Mutations in a minibinder against SsrA-binding protein

The target is bacterial SsrA-binding protein: MGSERKPIPHGCAVEDDVKILARNRRARHDYAIEEDFEAGIALEGSEVKSIRAGHASIAEAYVRVSEGGAWVVGMHVARYKPAGAFQPDETRSRRLLLHEREIRVLAVGVERRGMTIIPLELYLRGKLVKLRIGLGRGKRQYDKRQELRRREDERTAQRARSYRHGGDDR

The starting binder is: DEEDEDEEDDLYAAMMRAAVEIYYEARRNPRNRSIARAAFRAVDTYDFDGFIPSAREFRRRTGGGSEAARRFIRLYRRWRRRQ

Nothing here has been measured at the bench; all structures and effects on binding are computed predictions.

Step 1. Ala13, in the binder's first helix, lightly brushes target Leu43, Glu44, Gly45 and Val48. Would p.Ala13Gly bind less well than the starting design, our first reference? Prediction: yes, far less well. Glycine grazes only Leu43 and Gly45, and binder Glu8 and Asp10 lose their salt bridges, although binder Arg27 gains one. Removing the methyl group probably loosens both the fit and the helix.

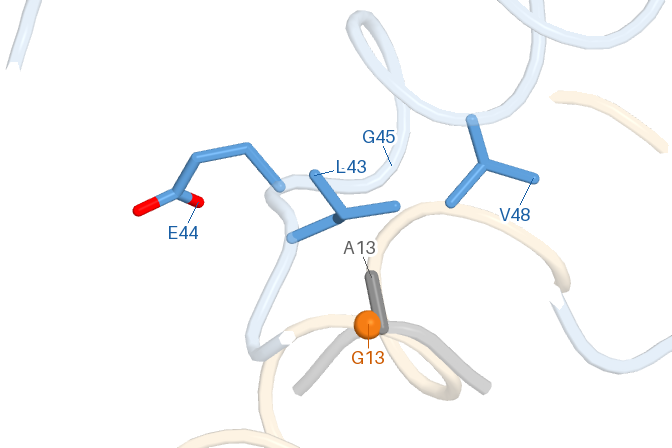
p.Ala13Gly near target Leu43, Glu44, Gly45 and Val48, with the old side chain gray, the new residue orange and the target's residues blue. Each close-up shows one of several predicted models, with close polar atoms joined by dashes; only those that persist from model to model count as bonds in the text.

Step 2. One turn along, binder Arg17 lies against target Ala42, Leu43 and Glu44, hydrogen bonding to the Leu43 backbone and forming a salt bridge with Glu44. If the binder carried p.Arg17Glu, would binding get stronger? Prediction: no, it would weaken greatly. The complex can no longer be modelled with confidence. Repulsion between the new carboxylate and Glu44 is a plausible cause.

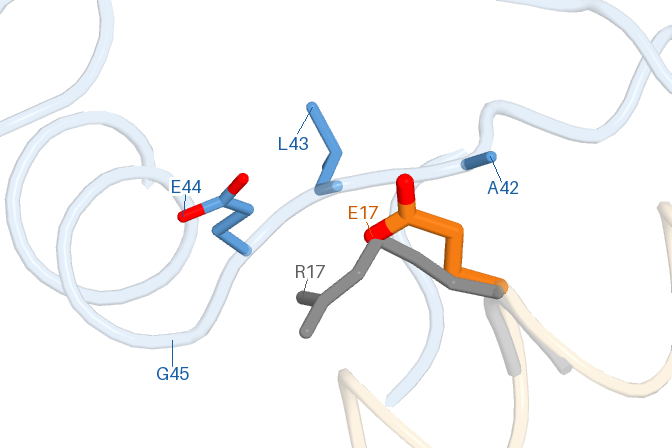
p.Arg17Glu beside target Ala42, Leu43, Glu44 and Gly45.

Step 3. Asp44, in the binder's second helix, forms a salt bridge with target Lys130 but also sits near the like charge of target Glu38. Is binding preserved with p.Asp44Gln? Prediction: no, it is sharply reduced. Glutamine makes a hydrogen bond to Lys130, and binder Asp6 gains a salt bridge with target Lys49. The attraction to Lys130 seems to matter more than relief from Glu38.

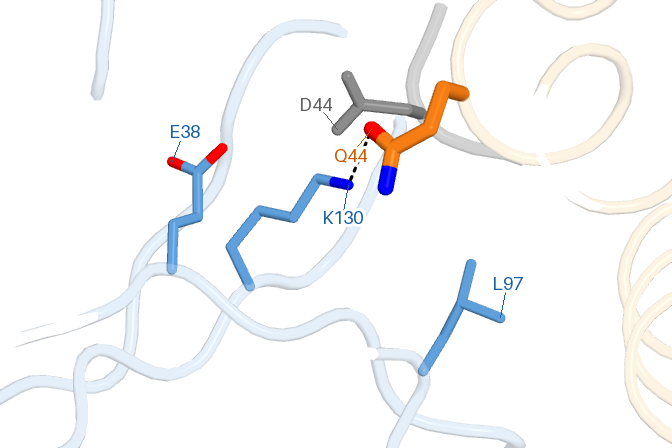
p.Asp44Gln with target Glu38, Leu97 and Lys130.

Step 4. Return to binder Arg17 and its contacts with target Ala42, Leu43 and Glu44. What happens to binding with the uncharged p.Arg17Gln? Prediction: it likely falls a long way. No reliable bound arrangement emerges, so there are no contacts to explain the loss. Glutamine brings no negative charge, which suggests that repulsion is not the whole story at this position.

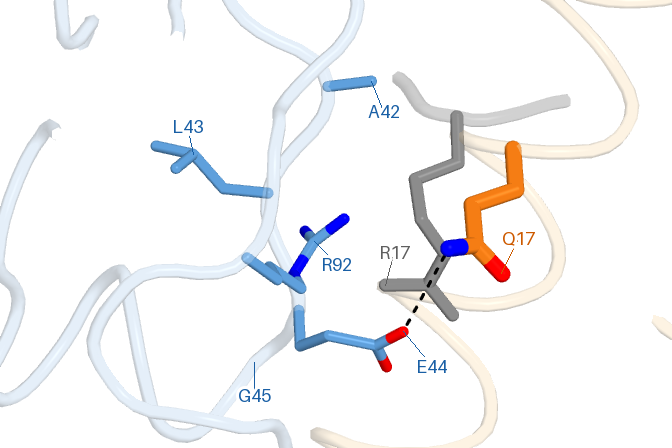
p.Arg17Gln near target Ala42, Leu43, Glu44 and Arg92.

Step 5. Tyr24, in the binder's first helix, rests against target Gly69 and Arg95 and hydrogen bonds to the backbone of target Leu96. How would p.Tyr24Met change the interaction? Prediction: it would weaken it severely. The binder's placement becomes uncertain. Methionine is hydrophobic but flexible, and presumably cannot stand in for a flat ring tipped with a hydroxyl.

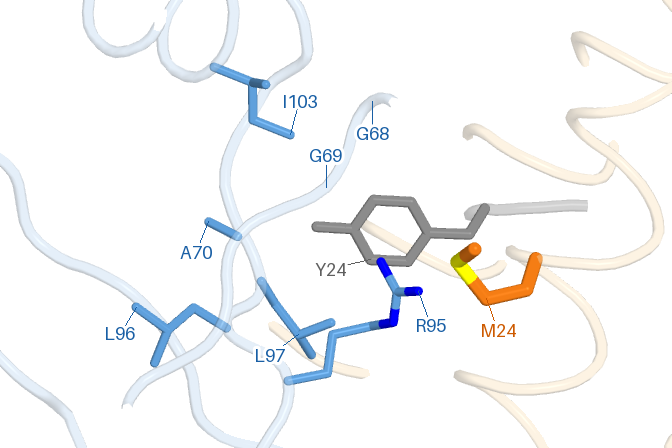
p.Tyr24Met among target Gly69, Arg95, Leu96 and Ile103.

Step 6. Leucine offers a branched, helix-friendly alternative where binder Tyr24 meets target Gly69, Arg95 and Leu96. Would p.Tyr24Leu bind less well than the reference? Prediction: yes, much less well. Again the binder has no dependable position on the target. Hydrophobic character alone appears insufficient without tyrosine's reach, shape or hydrogen bond.

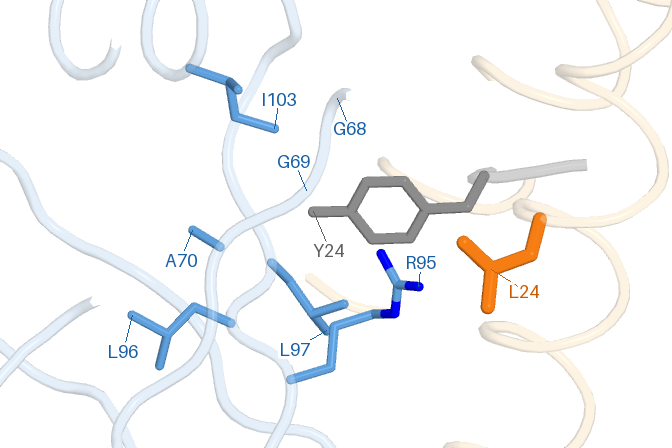
p.Tyr24Leu with target Gly69, Arg95, Leu96 and Ile103.

Step 7. Tyr12, earlier in the same binder helix, contacts target Val48 and Leu128 and hydrogen bonds to the backbone of target Val129. If the binder carried p.Tyr12Glu, would binding get stronger? Prediction: yes, it would, and this variant becomes the reference. Glu12 makes no lasting target contact. Binder Asp6 gains a salt bridge with target Lys49, while binder Glu8 and Asp9 lose theirs with target Lys127 and Arg52. These contacts do not explain the gain, though an acid may suit the positively charged surroundings.

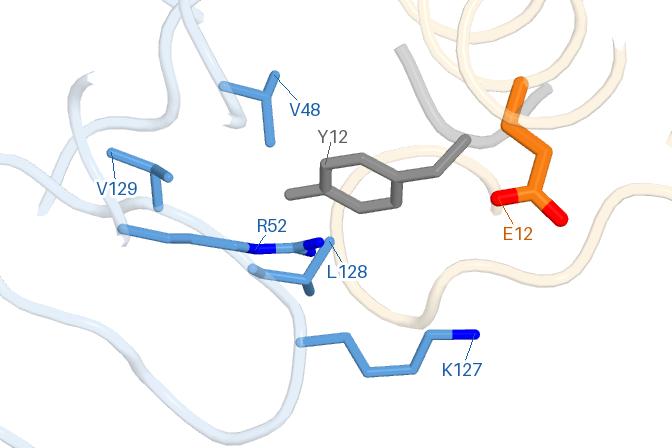
p.Tyr12Glu near target Val48, Arg52, Lys127, Leu128 and Val129.

Step 8. In the new reference, binder Tyr24 touches target Ile103 as well as Gly69 and Arg95, and keeps its bond to the Leu96 backbone. Is binding preserved with p.Tyr24Asp? Prediction: no, it is greatly reduced. No trustworthy complex results. Aspartate is probably too short to fill the site, and its charge would be costly to bury.

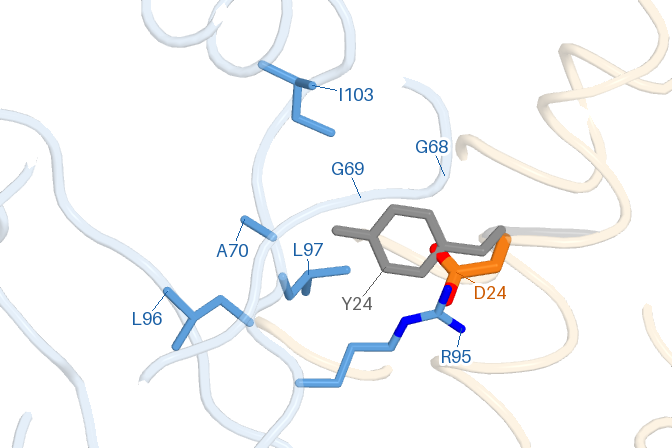
p.Tyr24Asp laid onto the earlier design's pose, with target Gly69, Arg95, Leu96 and Ile103.

Step 9. Phe40, in the binder's second helix, lies across target Leu97, Leu98 and His99. What happens to binding with p.Phe40Tyr? Prediction: it likely stays put, and the reference keeps phenylalanine. Tyrosine meets the same residues, suggesting that the ring does the work and the hydroxyl adds little.

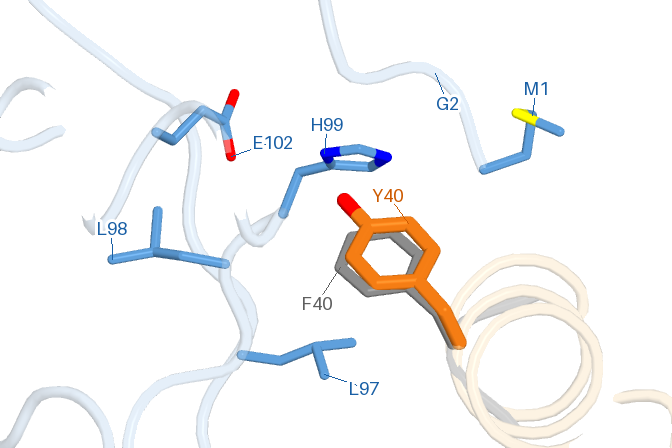
p.Phe40Tyr beside target Leu97, Leu98, His99 and Glu102.

Step 10. Asp9, in the binder's first helix, now leans on target Lys49 without a salt bridge. How would p.Asp9Ile change the interaction? Prediction: it would strengthen it, and the mutation joins p.Tyr12Glu in the reference. Isoleucine reaches target Val48 as well as Lys49. Binder Asp6 trades its Lys49 salt bridge for a backbone hydrogen bond, and binder Asp44 pairs with target Arg125. The gain likely comes from covering valine and the hydrocarbon stem of lysine with a nonpolar side chain.

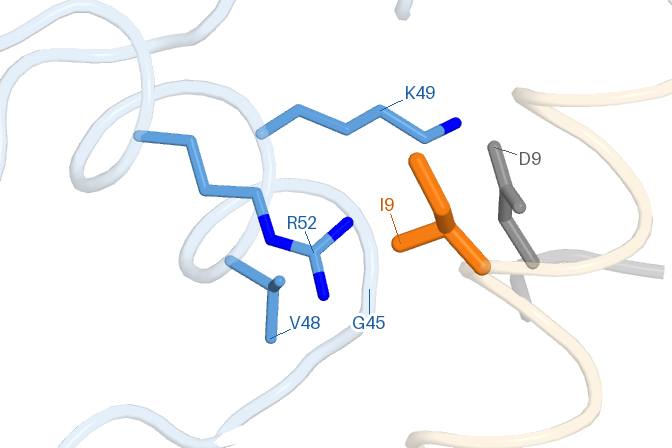
p.Asp9Ile with target Gly45, Val48, Lys49 and Arg52.

Step 11. Next door, binder Asp10 forms a salt bridge with target Lys49. Would p.Asp10Asn bind less well than the reference? Prediction: no, about as well, and the reference stands. Asparagine only skims target Gly45, Ser46 and Lys49. Binder Asp6 recovers its salt bridge with that lysine, which may compensate for the missing charge.

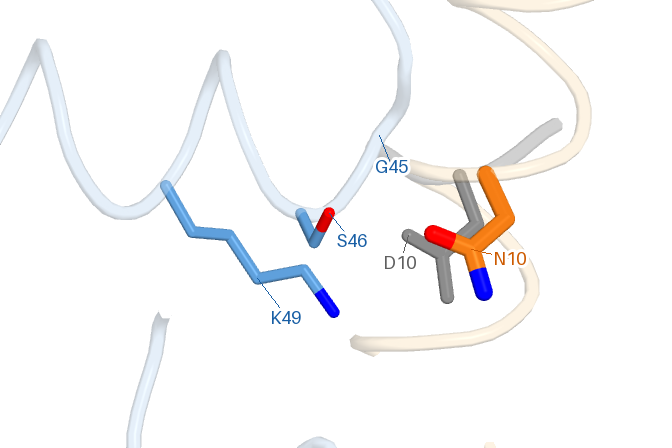
p.Asp10Asn near target Gly45, Ser46 and Lys49.

Step 12. With Ile9 in place, binder Phe40 still covers target Leu97, Leu98 and His99. If the binder carried p.Phe40Tyr now, would binding get stronger? Prediction: no, it would stay about the same, so Phe40 remains. The ring keeps its partners, and binder Val20 gains contact with Leu97. Either aromatic residue seems adequate in both backgrounds.

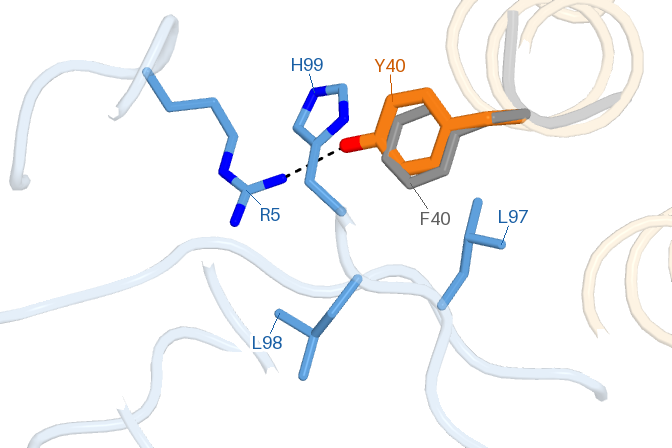
p.Phe40Tyr with target Arg5, Leu97, Leu98 and His99.

Step 13. Arg33, in the binder's second helix, has no persistent partner on the target. Is binding preserved with p.Arg33Lys? Prediction: yes, essentially preserved, and the reference is unchanged. Lysine finds no partner either. Exchanging one positive side chain for another outside the contact surface probably alters little.

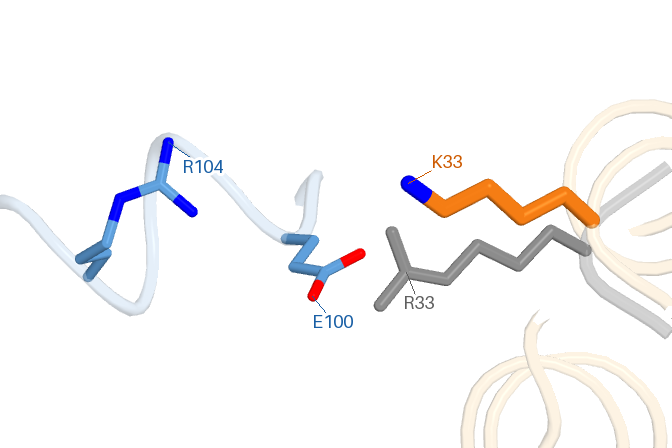
p.Arg33Lys shown with target Glu100 and Arg104.

Step 14. Tyr46, in a binder loop, sits against target Lys127 and Leu128. What happens to binding with p.Tyr46Trp? Prediction: it likely holds level, and tyrosine stays. Tryptophan touches the same residues, so its larger ring system apparently finds no useful extra surface.

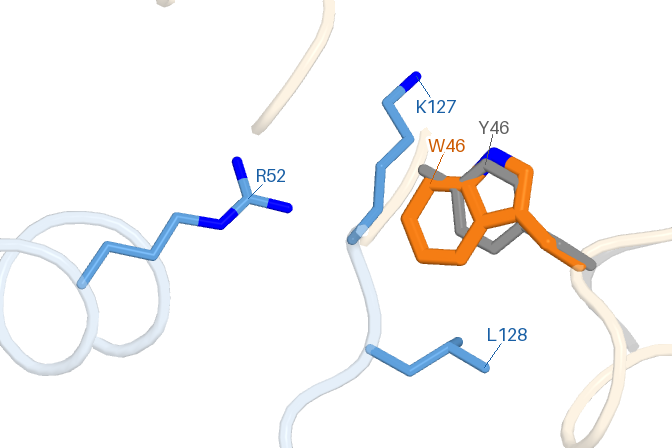
p.Tyr46Trp near target Arg52, Lys127 and Leu128.

Step 15. Binder Arg17 still spans target Ala42, Leu43 and Glu44, with its hydrogen bond and salt bridge intact. How would p.Arg17Val change the interaction? Prediction: it likely would not change its strength, and Arg17 is retained. Valine keeps only the Ala42 contact, so arginine's polar bonds appear dispensable in this reference. Perhaps valine supplies nonpolar packing that glutamate and glutamine do not. However, those mutations come before Glu12 and Ile9, so the background may also account for the difference.

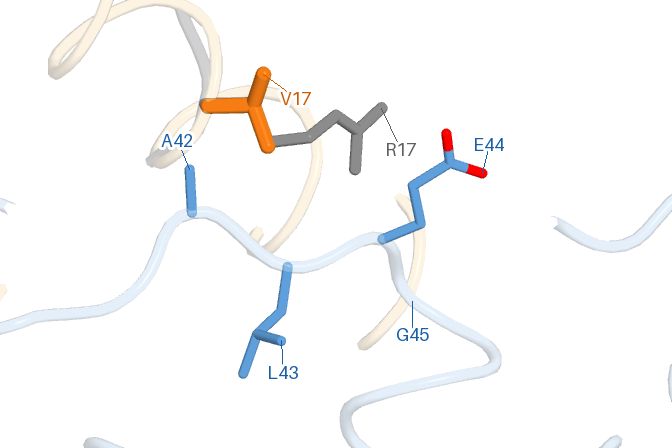
p.Arg17Val beside target Ala42, Leu43, Glu44 and Gly45.

Step 16. Ala26, in the binder's first helix, makes no regular contact with the target. Would p.Ala26Leu bind less well than the reference? Prediction: no, about equally well, and it is not carried forward. Leucine also stays clear of the target, probably leaving room for its bulk. Elsewhere, binder Met16 meets target Leu128, while binder Tyr24 and Asp44 lose target Gly68 and Arg125, respectively.

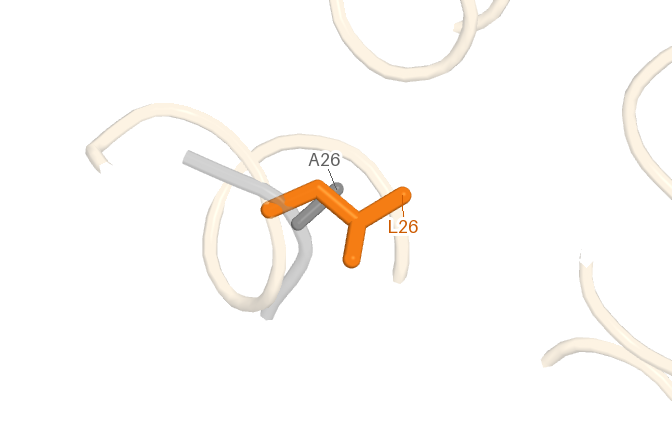
p.Ala26Leu, with no target residue close enough to be drawn.

Step 17. Consider again binder Asp10 and its salt bridge with target Lys49. If the binder carried p.Asp10Pro, would binding get stronger? Prediction: no, it would become far weaker. Proline still touches Lys49, but binder Arg17 loses its hydrogen bond to the target Leu43 backbone, and new contacts from binder Glu8 and Met16 bring no rescue. Since asparagine is tolerated here, the likelier cause is helix distortion: proline constrains the backbone and lacks an amide hydrogen.

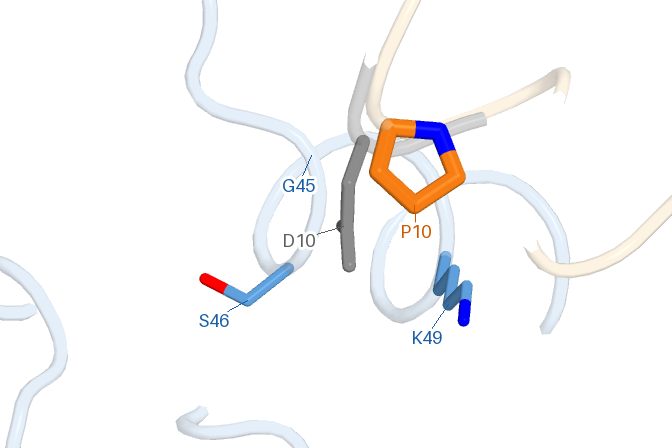
p.Asp10Pro with target Gly45, Ser46 and Lys49.

Step 18. Val43, in the binder's second helix, rests on target Leu97. Is binding preserved with p.Val43Ala? Prediction: preserved and improved, making this the reference. Alanine still touches Leu97. Binder Ile9 now reaches target Arg52, and binder Met16 meets target Ile41 and Ala42, while binder Val20 and Asp44 lose target Ala42 and Arg125, respectively. The smaller residue may let the binder settle more snugly, and alanine also suits a helix better than valine does.

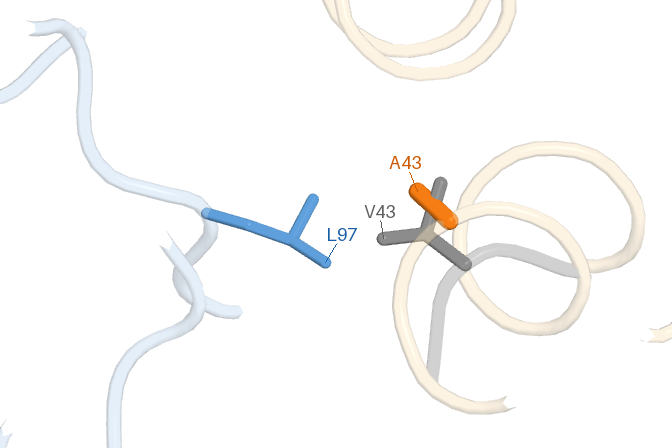
p.Val43Ala beside target Leu97.

The best design overall carries p.Asp9Ile + p.Tyr12Glu + p.Val43Ala. It has a confidently modelled interface and is predicted to bind far better than the start.

Its sequence is: DEEDEDEEIDLEAAMMRAAVEIYYEARRNPRNRSIARAAFRAADTYDFDGFIPSAREFRRRTGGGSEAARRFIRLYRRWRRRQ

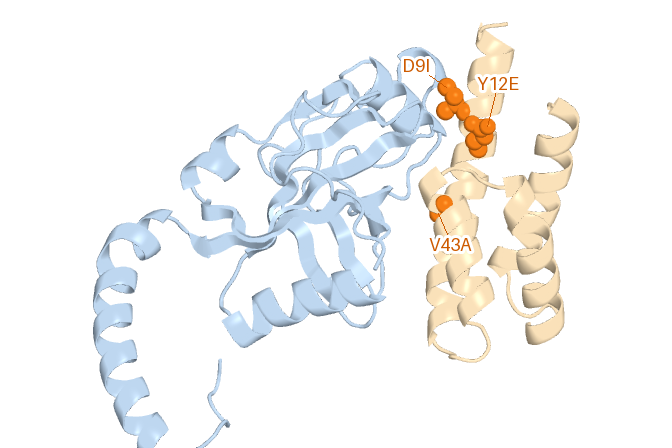
The whole final complex, with the target pale blue, the binder pale orange and the side chains that differ from the start as orange spheres.

What, then, does this target want from a binder? Along the first helix, the predictions favor tyrosine at binder position 24, fitting among target Gly68, Gly69, Arg95 and Ile103 and bonding to the Leu96 backbone. They favor a hydrophobic residue at position 9 against target Val48, Lys49 and Arg52, and alanine over glycine at 13. Glutamate is preferred to tyrosine at 12, where it pairs with target Lys127 in the final complex. Binder position 17 takes arginine facing target Ala42 to Glu44, or valine in the one background where it is tried.

Further along the binder, the predictions favor an aromatic ring at 40 and a small side chain at 43, both against target Leu97, and aspartate at 44 facing target Lys130. Tyrosine and tryptophan serve about equally at 46. Binder Tyr23 and Arg27 also contribute contacts around target Glu100, though no step tests them.

The changes to avoid, by these predictions, are glycine at binder position 13, proline at 10, glutamate or glutamine at 17, glutamine at 44, and methionine, leucine or aspartate in place of the ring at 24.